Learning a glycosyltransferase surface through a nanobody's edits

Target, D-inositol-3-phosphate glycosyltransferase from Chitinophagaceae bacterium (possibly one domain of it): MPKQKIILSLMGKDAYADYVGYKKRKMSSRYLTILTLLIQPFVAYIISKSKNIEKYVWLKKKSVIIPNGIDINRFKPTIVKKNNENKTILFLGDKFNIRKNFKLVEESISLLKEQKINLITPYPSKHETIVSYMNSCDILVFPSFMEGSPNVIKEAMACNCPIVATNVGDIEWLFGGEPGCYLADFTSKDFAKKIEYALRFAEIHKKTNGRNRLIELGLDSDTVAKKIINIYKKLLNNNENLD
Binder, the starting nanobody: QVQLQESGGGLVQAGGSLRLSCAASGGKLSIYTMAWFRQAPGKAREFAAGISASGSSPDYEDSVKGRFTISRDNAKNTMYLQMNSLKPEDTAVYYCAAVLLLLFSAAGLEILYDYWGKGTQVTVSS

A model of the two together, with the target as the first chain:
Amino acid sequence: MPKQKIILSLMGKDAYADYVGYKKRKMSSRYLTILTLLIQPFVAYIISKSKNIEKYVWLKKKSVIIPNGIDINRFKPTIVKKNNENKTILFLGDKFNIRKNFKLVEESISLLKEQKINLITPYPSKHETIVSYMNSCDILVFPSFMEGSPNVIKEAMACNCPIVATNVGDIEWLFGGEPGCYLADFTSKDFAKKIEYALRFAEIHKKTNGRNRLIELGLDSDTVAKKIINIYKKLLNNNENLD
Amino acid sequence: QVQLQESGGGLVQAGGSLRLSCAASGGKLSIYTMAWFRQAPGKAREFAAGISASGSSPDYEDSVKGRFTISRDNAKNTMYLQMNSLKPEDTAVYYCAAVLLLLFSAAGLEILYDYWGKGTQVTVSS
């Protein structure tokens, strides 16, 4: 058992390994970090889904970082008829989860001069409902304090949805300067400013080219799956050179 | 499909410096994880330095750490390798390489890179 080759995927909601069945807690994150460090000599390969997770992987020559892919056949732009003049802002996630930082959205909206804002906060939601919200809203807001490679961002990009997000995880790389996708700091002043930019973008252009960015990065689920399989095959064929 | 072209190689005396450039065409360099590999005469090609697309810290082979600095300028669509305190052992053909996806460019994993330049010769005389 100690020399078995295992590909450990550090996937999940908080970027900590679920390999040993440990349920994470913020006050015990040092325990999870220590546990992750102790098990690394016993796994041959580690796939991390973001750079933030990678800092817990001290055997870096065994580490490969591949973000989660997104089902671009499910998440795609659709034509949506708009019946009202209100600007629709979408927030996805549990408003009571401190990590999602809904308070920043509330504070930022209170700073806007625009009076016709409709804030949509569906939770929980089914995937087909989420796709409909992303296609019908004017912008998505994503003020999270901490993320790895957030699926909501990739899903919104695949729908060409304009976005305002805090710069956490790999979001800056995902956006790549895409017009209509804005990075904000954690102040309500800056977040509100970026909301105003995004609402004006949506008024003029309606949609981004975020879908093309996502495809260019190879982040559709089929391409990511093929890449993982190909990496696995290459590493097995070159096994004697990995020492 | 991205195409890579190295430049900046040449002959230099030991202790000297060179700056290699890797220019990209047919694609945005910023979406790729990039690396420099080098091949000394009669040896296998080996990892020298890498930089991920997500902006993770640069990574270096131990023998070049502290002497080489990898960087990129996305506005110019170019990656650089600043090589200081050059030694005769640094004599090699230097290749830039790219791969689409967030791959950690661990030393010795050249087979994971999809796109390669033609290489540039660096010769360090004693």

Residues are numbered sequentially along each chain shown, not by an antibody scheme. Nothing here was measured: the structures and the outcomes alike are computed, and whether any design really binds is unknown.

The target site mixes greasy and charged surface. Strand residues V64, I65 and I66 lie near P67, while helices supply L217, V224, I231 and L235 along with the basic residues R213, K227 and K234. Y45 and W173 add aromatic surface. In the starting model, the binder's CDR1 places I31 on target E216 and L217, and its CDR2 places A53 and S54 on W173. CDR3 does most of the work: L103 pairs backbone to backbone with I65, I111 and L112 meet the helix residues K234, N238 and I231, and D114 forms salt bridges with K227 and K234.

Round 1 applies the edit L109F to the starting design, in CDR3. What does a larger, aromatic side chain do here?
Prediction: The score hardly moves, so the starting design stays the running best. Binder L109 makes only slight contact with target K61, whereas F109 rests against Y45, K61 and K62. Elsewhere, binder F104 loses its contact with S63. The added contact may simply be offset by that loss.

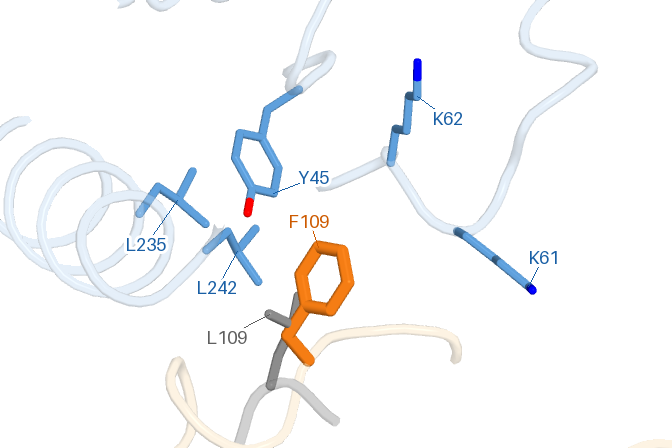
Close-up of L109F, with the old side chain in gray, the new one in orange and target residues, including Y45, K61 and K62, in blue. The close-ups each come from a single predicted structure, whose polar contacts are dashed; the discussion ignores those that don't recur across predictions.

Round 2 applies S54M and G55S together to the running best, in CDR2. Does this pair suit the loop?
Prediction: The pair is predicted to weaken binding, and it is not kept. In the running best, S54 sits against target W173 and G55 has no steady contact. With both edits the model finds no placement it trusts, so there are no new contacts to compare. Bulkier side chains may fit poorly here, but the pair cannot show which edit matters.

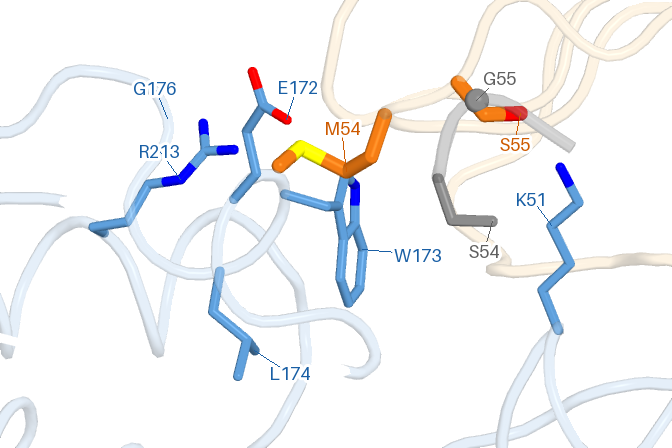
Close-up of S54M and G55S laid onto the earlier design's pose, with target residues W173, K51 and R213 among those drawn.

Round 3 applies F104G and L109S to the running best, both in CDR3. What follows when two large side chains become small?
Prediction: The modelled interface improves by a large margin, and this design becomes the running best. F104 gives up its contact with target S63, and G104 only grazes I65. S109 makes light contact with Y45. The gains lie elsewhere: binder L103 now presses on I65, and D114 hydrogen-bonds to N230. Smaller side chains may let the loop settle closer, though the two edits are not separated.

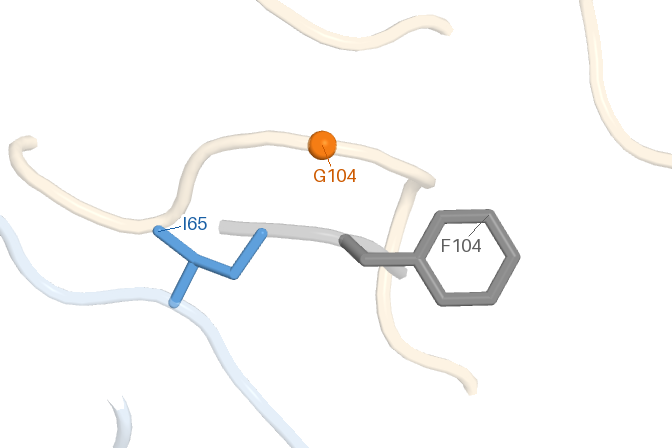
Close-up of F104G, with the old binder laid onto the new pose and target residue I65 drawn.

Round 4 applies V99S and I111V to the running best, again in CDR3. Is one polar swap plus one trimmed side chain useful?
Prediction: The new design outperforms the running best in silico and replaces it. V99 makes only slight contact with target K227, while S99 hydrogen-bonds to it. V111 keeps I111's contacts with K234 and L235 and its backbone hydrogen bond to K234, but loses Y45. Binder L100 gains a backbone hydrogen bond to K227, as D114 loses its bond to N230. A polar serine plausibly suits the lysine better than valine does, but the credit remains shared.

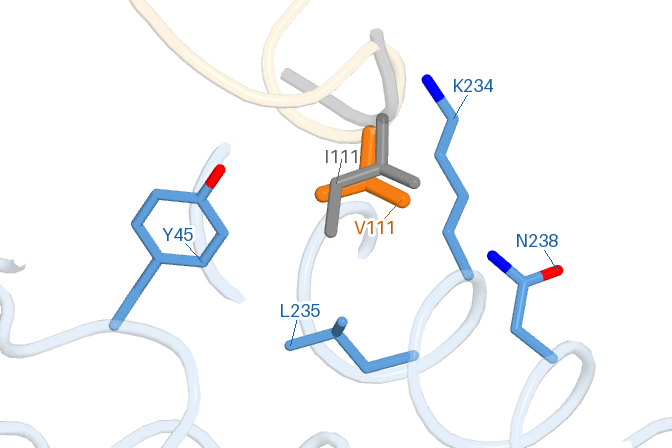
Close-up of I111V, with target residues Y45, K234, L235 and N238 drawn.

Round 5 applies S109D and L112V to the running best, in CDR3. Does an added acid with a shorter aliphatic side chain change the balance?
Prediction: By the score the two designs are level, and the running best stands. S109 rests on target Y45, but D109 scarcely meets it. L112 touches V64 and I231, while V112 touches Y45 and I231 and keeps the backbone hydrogen bond to K227. The new acid finds no basic partner in the model, which may be why its charge brings no gain.

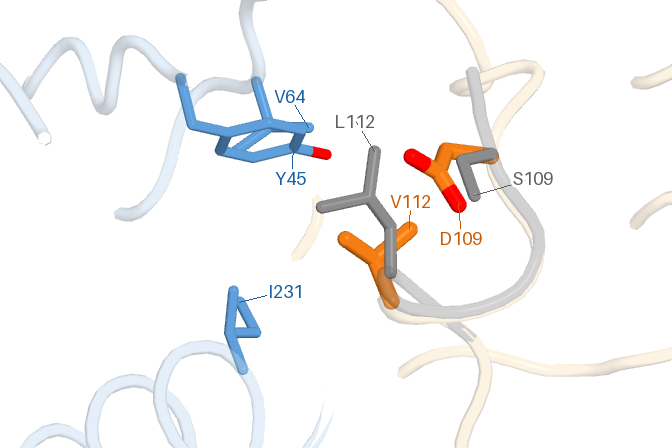
Close-up of L112V and S109D, with target residues Y45, V64 and I231 drawn.

Round 6 applies T33V, in CDR1, and L112V, in CDR3, to the running best. How does L112V fare with this different partner?
Prediction: The pair is inferior by the score, and the running best is unchanged. T33 has no steady target contact before or after. V112 keeps L112's contacts with V64 and I231 and its backbone hydrogen bond to K227. The contacts therefore do not explain the loss. L112V also appears in the level result of round 5, so T33V is a suspect, but it is never tested alone.

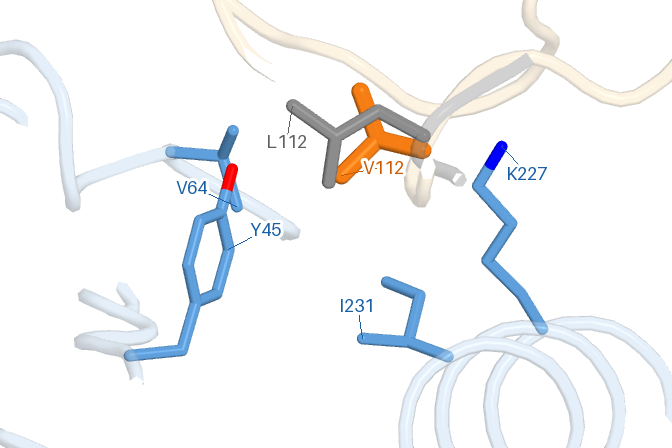
Close-up of L112V, with target residues Y45, V64, K227 and I231 drawn.

Round 7 applies the single edit L100F to the running best, in CDR3. Is an aromatic ring an advantage at this position?
Prediction: The modelled interaction gets stronger, and L100F is carried forward. L100 rests on target L217, while F100 lies against T223 and K227. The backbone hydrogen bond to K227 survives, and binder L101 loses its contact with T223. The larger aromatic surface probably covers the lysine's side chain better.

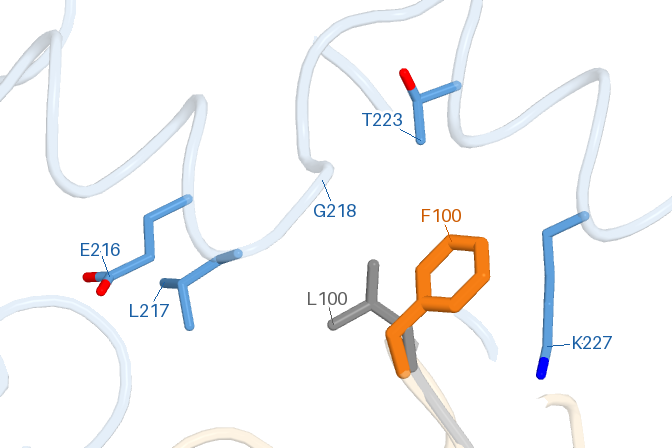
Close-up of L100F, with target residues E216, L217, G218, T223 and K227 drawn.

Round 8 applies V111Q and Y113E to the running best, near the end of CDR3. Can this stretch take more polar side chains?
Prediction: The modelled interface deteriorates severely, and the edits are dropped. V111 touches target Y45, K234 and L235, and both V111 and Y113 make backbone hydrogen bonds to K234. The edited design has no reliable modelled pose. Polar glutamine may be a poor substitute for valine beside L235, but the share owed to Y113E is unknown.

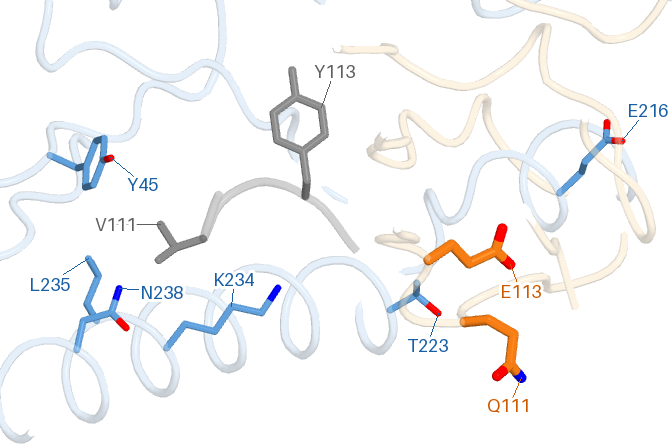
Close-up of V111Q and Y113E laid onto the earlier design's pose, with target residues Y45, K234 and L235 among those drawn.

Round 9 applies L102N alone to the running best, in the middle of CDR3. What does an amide do in place of this leucine?
Prediction: The edit is far inferior by the score, and L102 stays. That leucine has only slight contact with target V64 and I65, yet with N102 the model yields no dependable pose. A polar side chain may be unwelcome beside these aliphatic residues, although such light contact does not fully account for so large a loss.

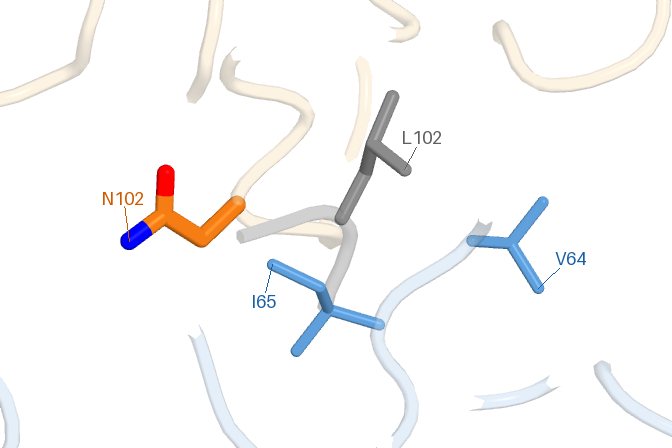
Close-up of L102N, with target residues V64 and I65 drawn.

Round 10 applies L101V and L103N to the running best, on either side of L102. Does the loop tolerate one shorter and one polar side chain?
Prediction: The pair is predicted to weaken binding greatly, and the running best stands. L101 touches target P67, G218, L219 and V224, whereas V101 touches only I66. L103 and N103 both keep the backbone pairing with I65, but N103 loses P67 and W173. Binder S109 also loses its hydrogen bond to Y45, and V111 its contact with L235. Lost greasy contact is the likely cause, with the two edits' shares unresolved.

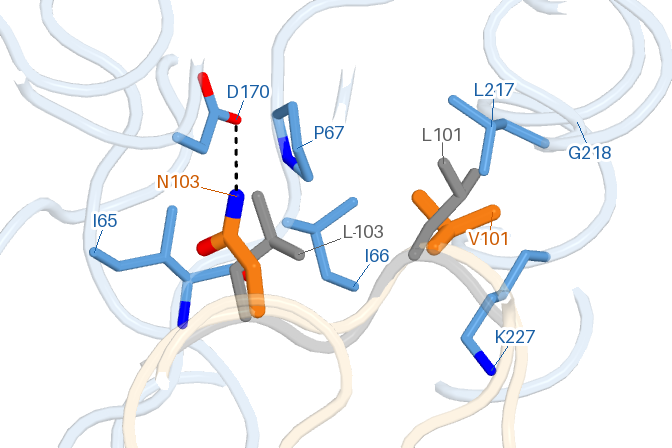
Close-up of L101V and L103N, with target residues I65, I66, P67 and G218 among those drawn.

Round 11 applies D114Q alone to the running best, at the end of CDR3. Can a neutral amide stand in for the acid?
Prediction: The modelled interaction gets much weaker, and D114 is retained. It forms a salt bridge with target K227, and no trustworthy pose emerges for Q114. Glutamine is polar but uncharged, so the loss of the charge pair is the natural inference.

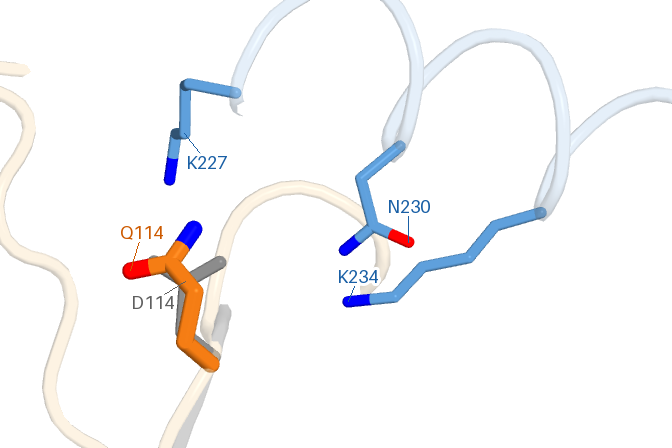
Close-up of D114Q laid onto the earlier design's pose, with target residues K227, N230 and K234 drawn.

Round 12 applies S54I, in CDR2, and D114V, in CDR3, to the running best. What happens when both positions become aliphatic?
Prediction: The double edit underperforms in silico by a wide margin and is set aside. S54 only brushes target W173, while D114 holds its salt bridge with K227; the edited design gives no firm pose. Valine, like glutamine, cannot replace the acid's charge, which may be enough to explain the result. S54I cannot be judged from this pair.

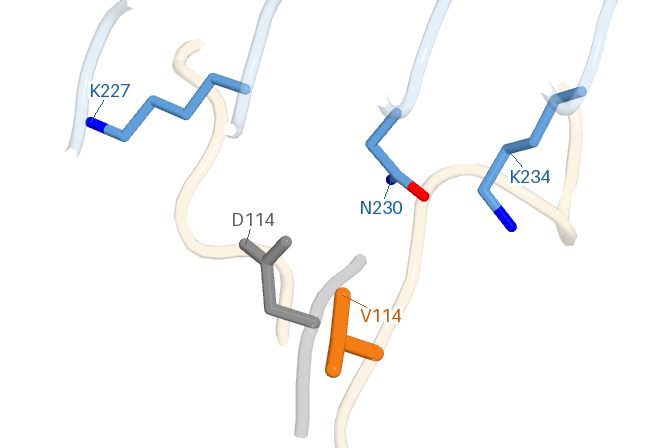
Close-up of D114V, with target residues K227, N230 and K234 drawn.

Round 13 applies L112I and Y113Q to the running best, in CDR3. Does a branched side chain beside an amide serve as well?
Prediction: The modelled interface becomes far worse, and neither edit is kept. L112 touches target Y45, V64 and I231 and makes a backbone hydrogen bond to K227; Y113 makes one to K234. The model cannot place the edited pair with confidence. Isoleucine is as greasy as leucine, so a change in shape or the loss of the tyrosine could be responsible.

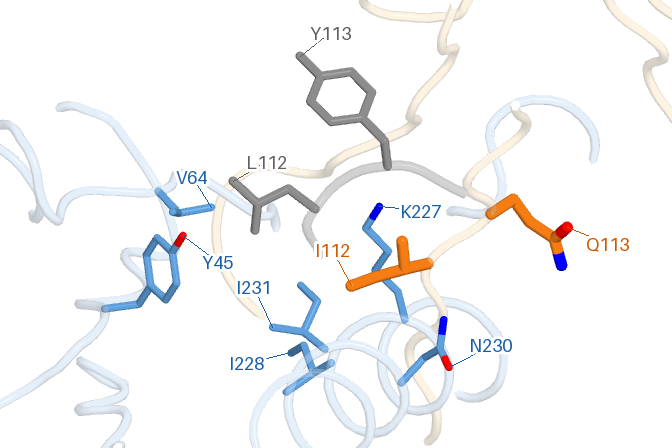
Close-up of L112I and Y113Q laid onto the earlier design's pose, with target residues Y45, V64, K227 and I231 among those drawn.

Round 14 applies F100M and V111G to the running best, both in CDR3. Can the loop give up a ring and a branched side chain together?
Prediction: The pair is much inferior by the score, and the running best is unchanged. F100 lies against target T223 and K227, while V111 touches Y45, K234 and L235; the edited design has no settled pose. Glycine has no side chain to cover L235, a plausible part of the loss, but F100M may contribute too.

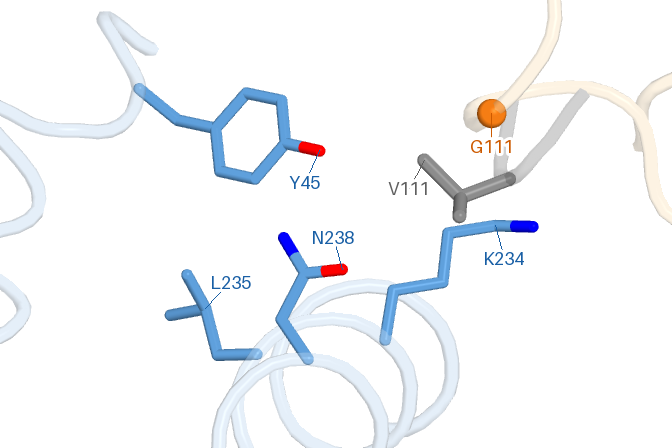
Close-up of V111G, with target residues Y45, K234, L235 and N238 drawn.

The best design overall is therefore the one from round 7, which carries F104G, L109S, V99S, I111V and L100F. It is predicted to bind far better than the starting nanobody.
Final binder: QVQLQESGGGLVQAGGSLRLSCAASGGKLSIYTMAWFRQAPGKAREFAAGISASGSSPDYEDSVKGRFTISRDNAKNTMYLQMNSLKPEDTAVYYCAASFLLLGSAAGSEVLYDYWGKGTQVTVSS

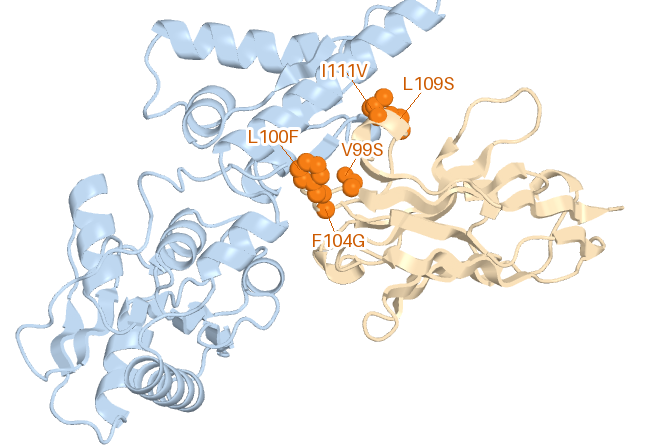
The whole final complex, with the target in pale blue, the binder in pale orange and the side chains that differ from the start as orange spheres.

What this target wants, so far as the predictions show, is a CDR3 that joins greasy contact to one well-placed negative charge. The clearest demand is an acid at 114 to face K227, since neither a neutral polar nor an aliphatic side chain serves there. L102 is also best left greasy, on the evidence of a single edit. At 101 and 103 the predictions favor leucine, which reaches P67 from both positions, though those two were edited only together. Position 100 favors an aromatic ring over leucine beside K227. At 111 a valine against K234 and L235 is favored, while glutamine and glycine appear only in losing pairs. L112 suits V64 and I231; valine there gives mixed results, and isoleucine is untested alone. Y113 is best kept, with the same doubt about pairing. Small residues at 99, 104 and 109 belong to the winning design, with serine at 99 bonding to K227, but each arrived alongside another edit. Outside CDR3, K28 pairs with E216, I31 covers E216 and L217, and A53 meets W173; none of these three was varied. The predictions advise against removing the charge at 114 or placing an amide at 102, and urge caution with larger side chains at 54.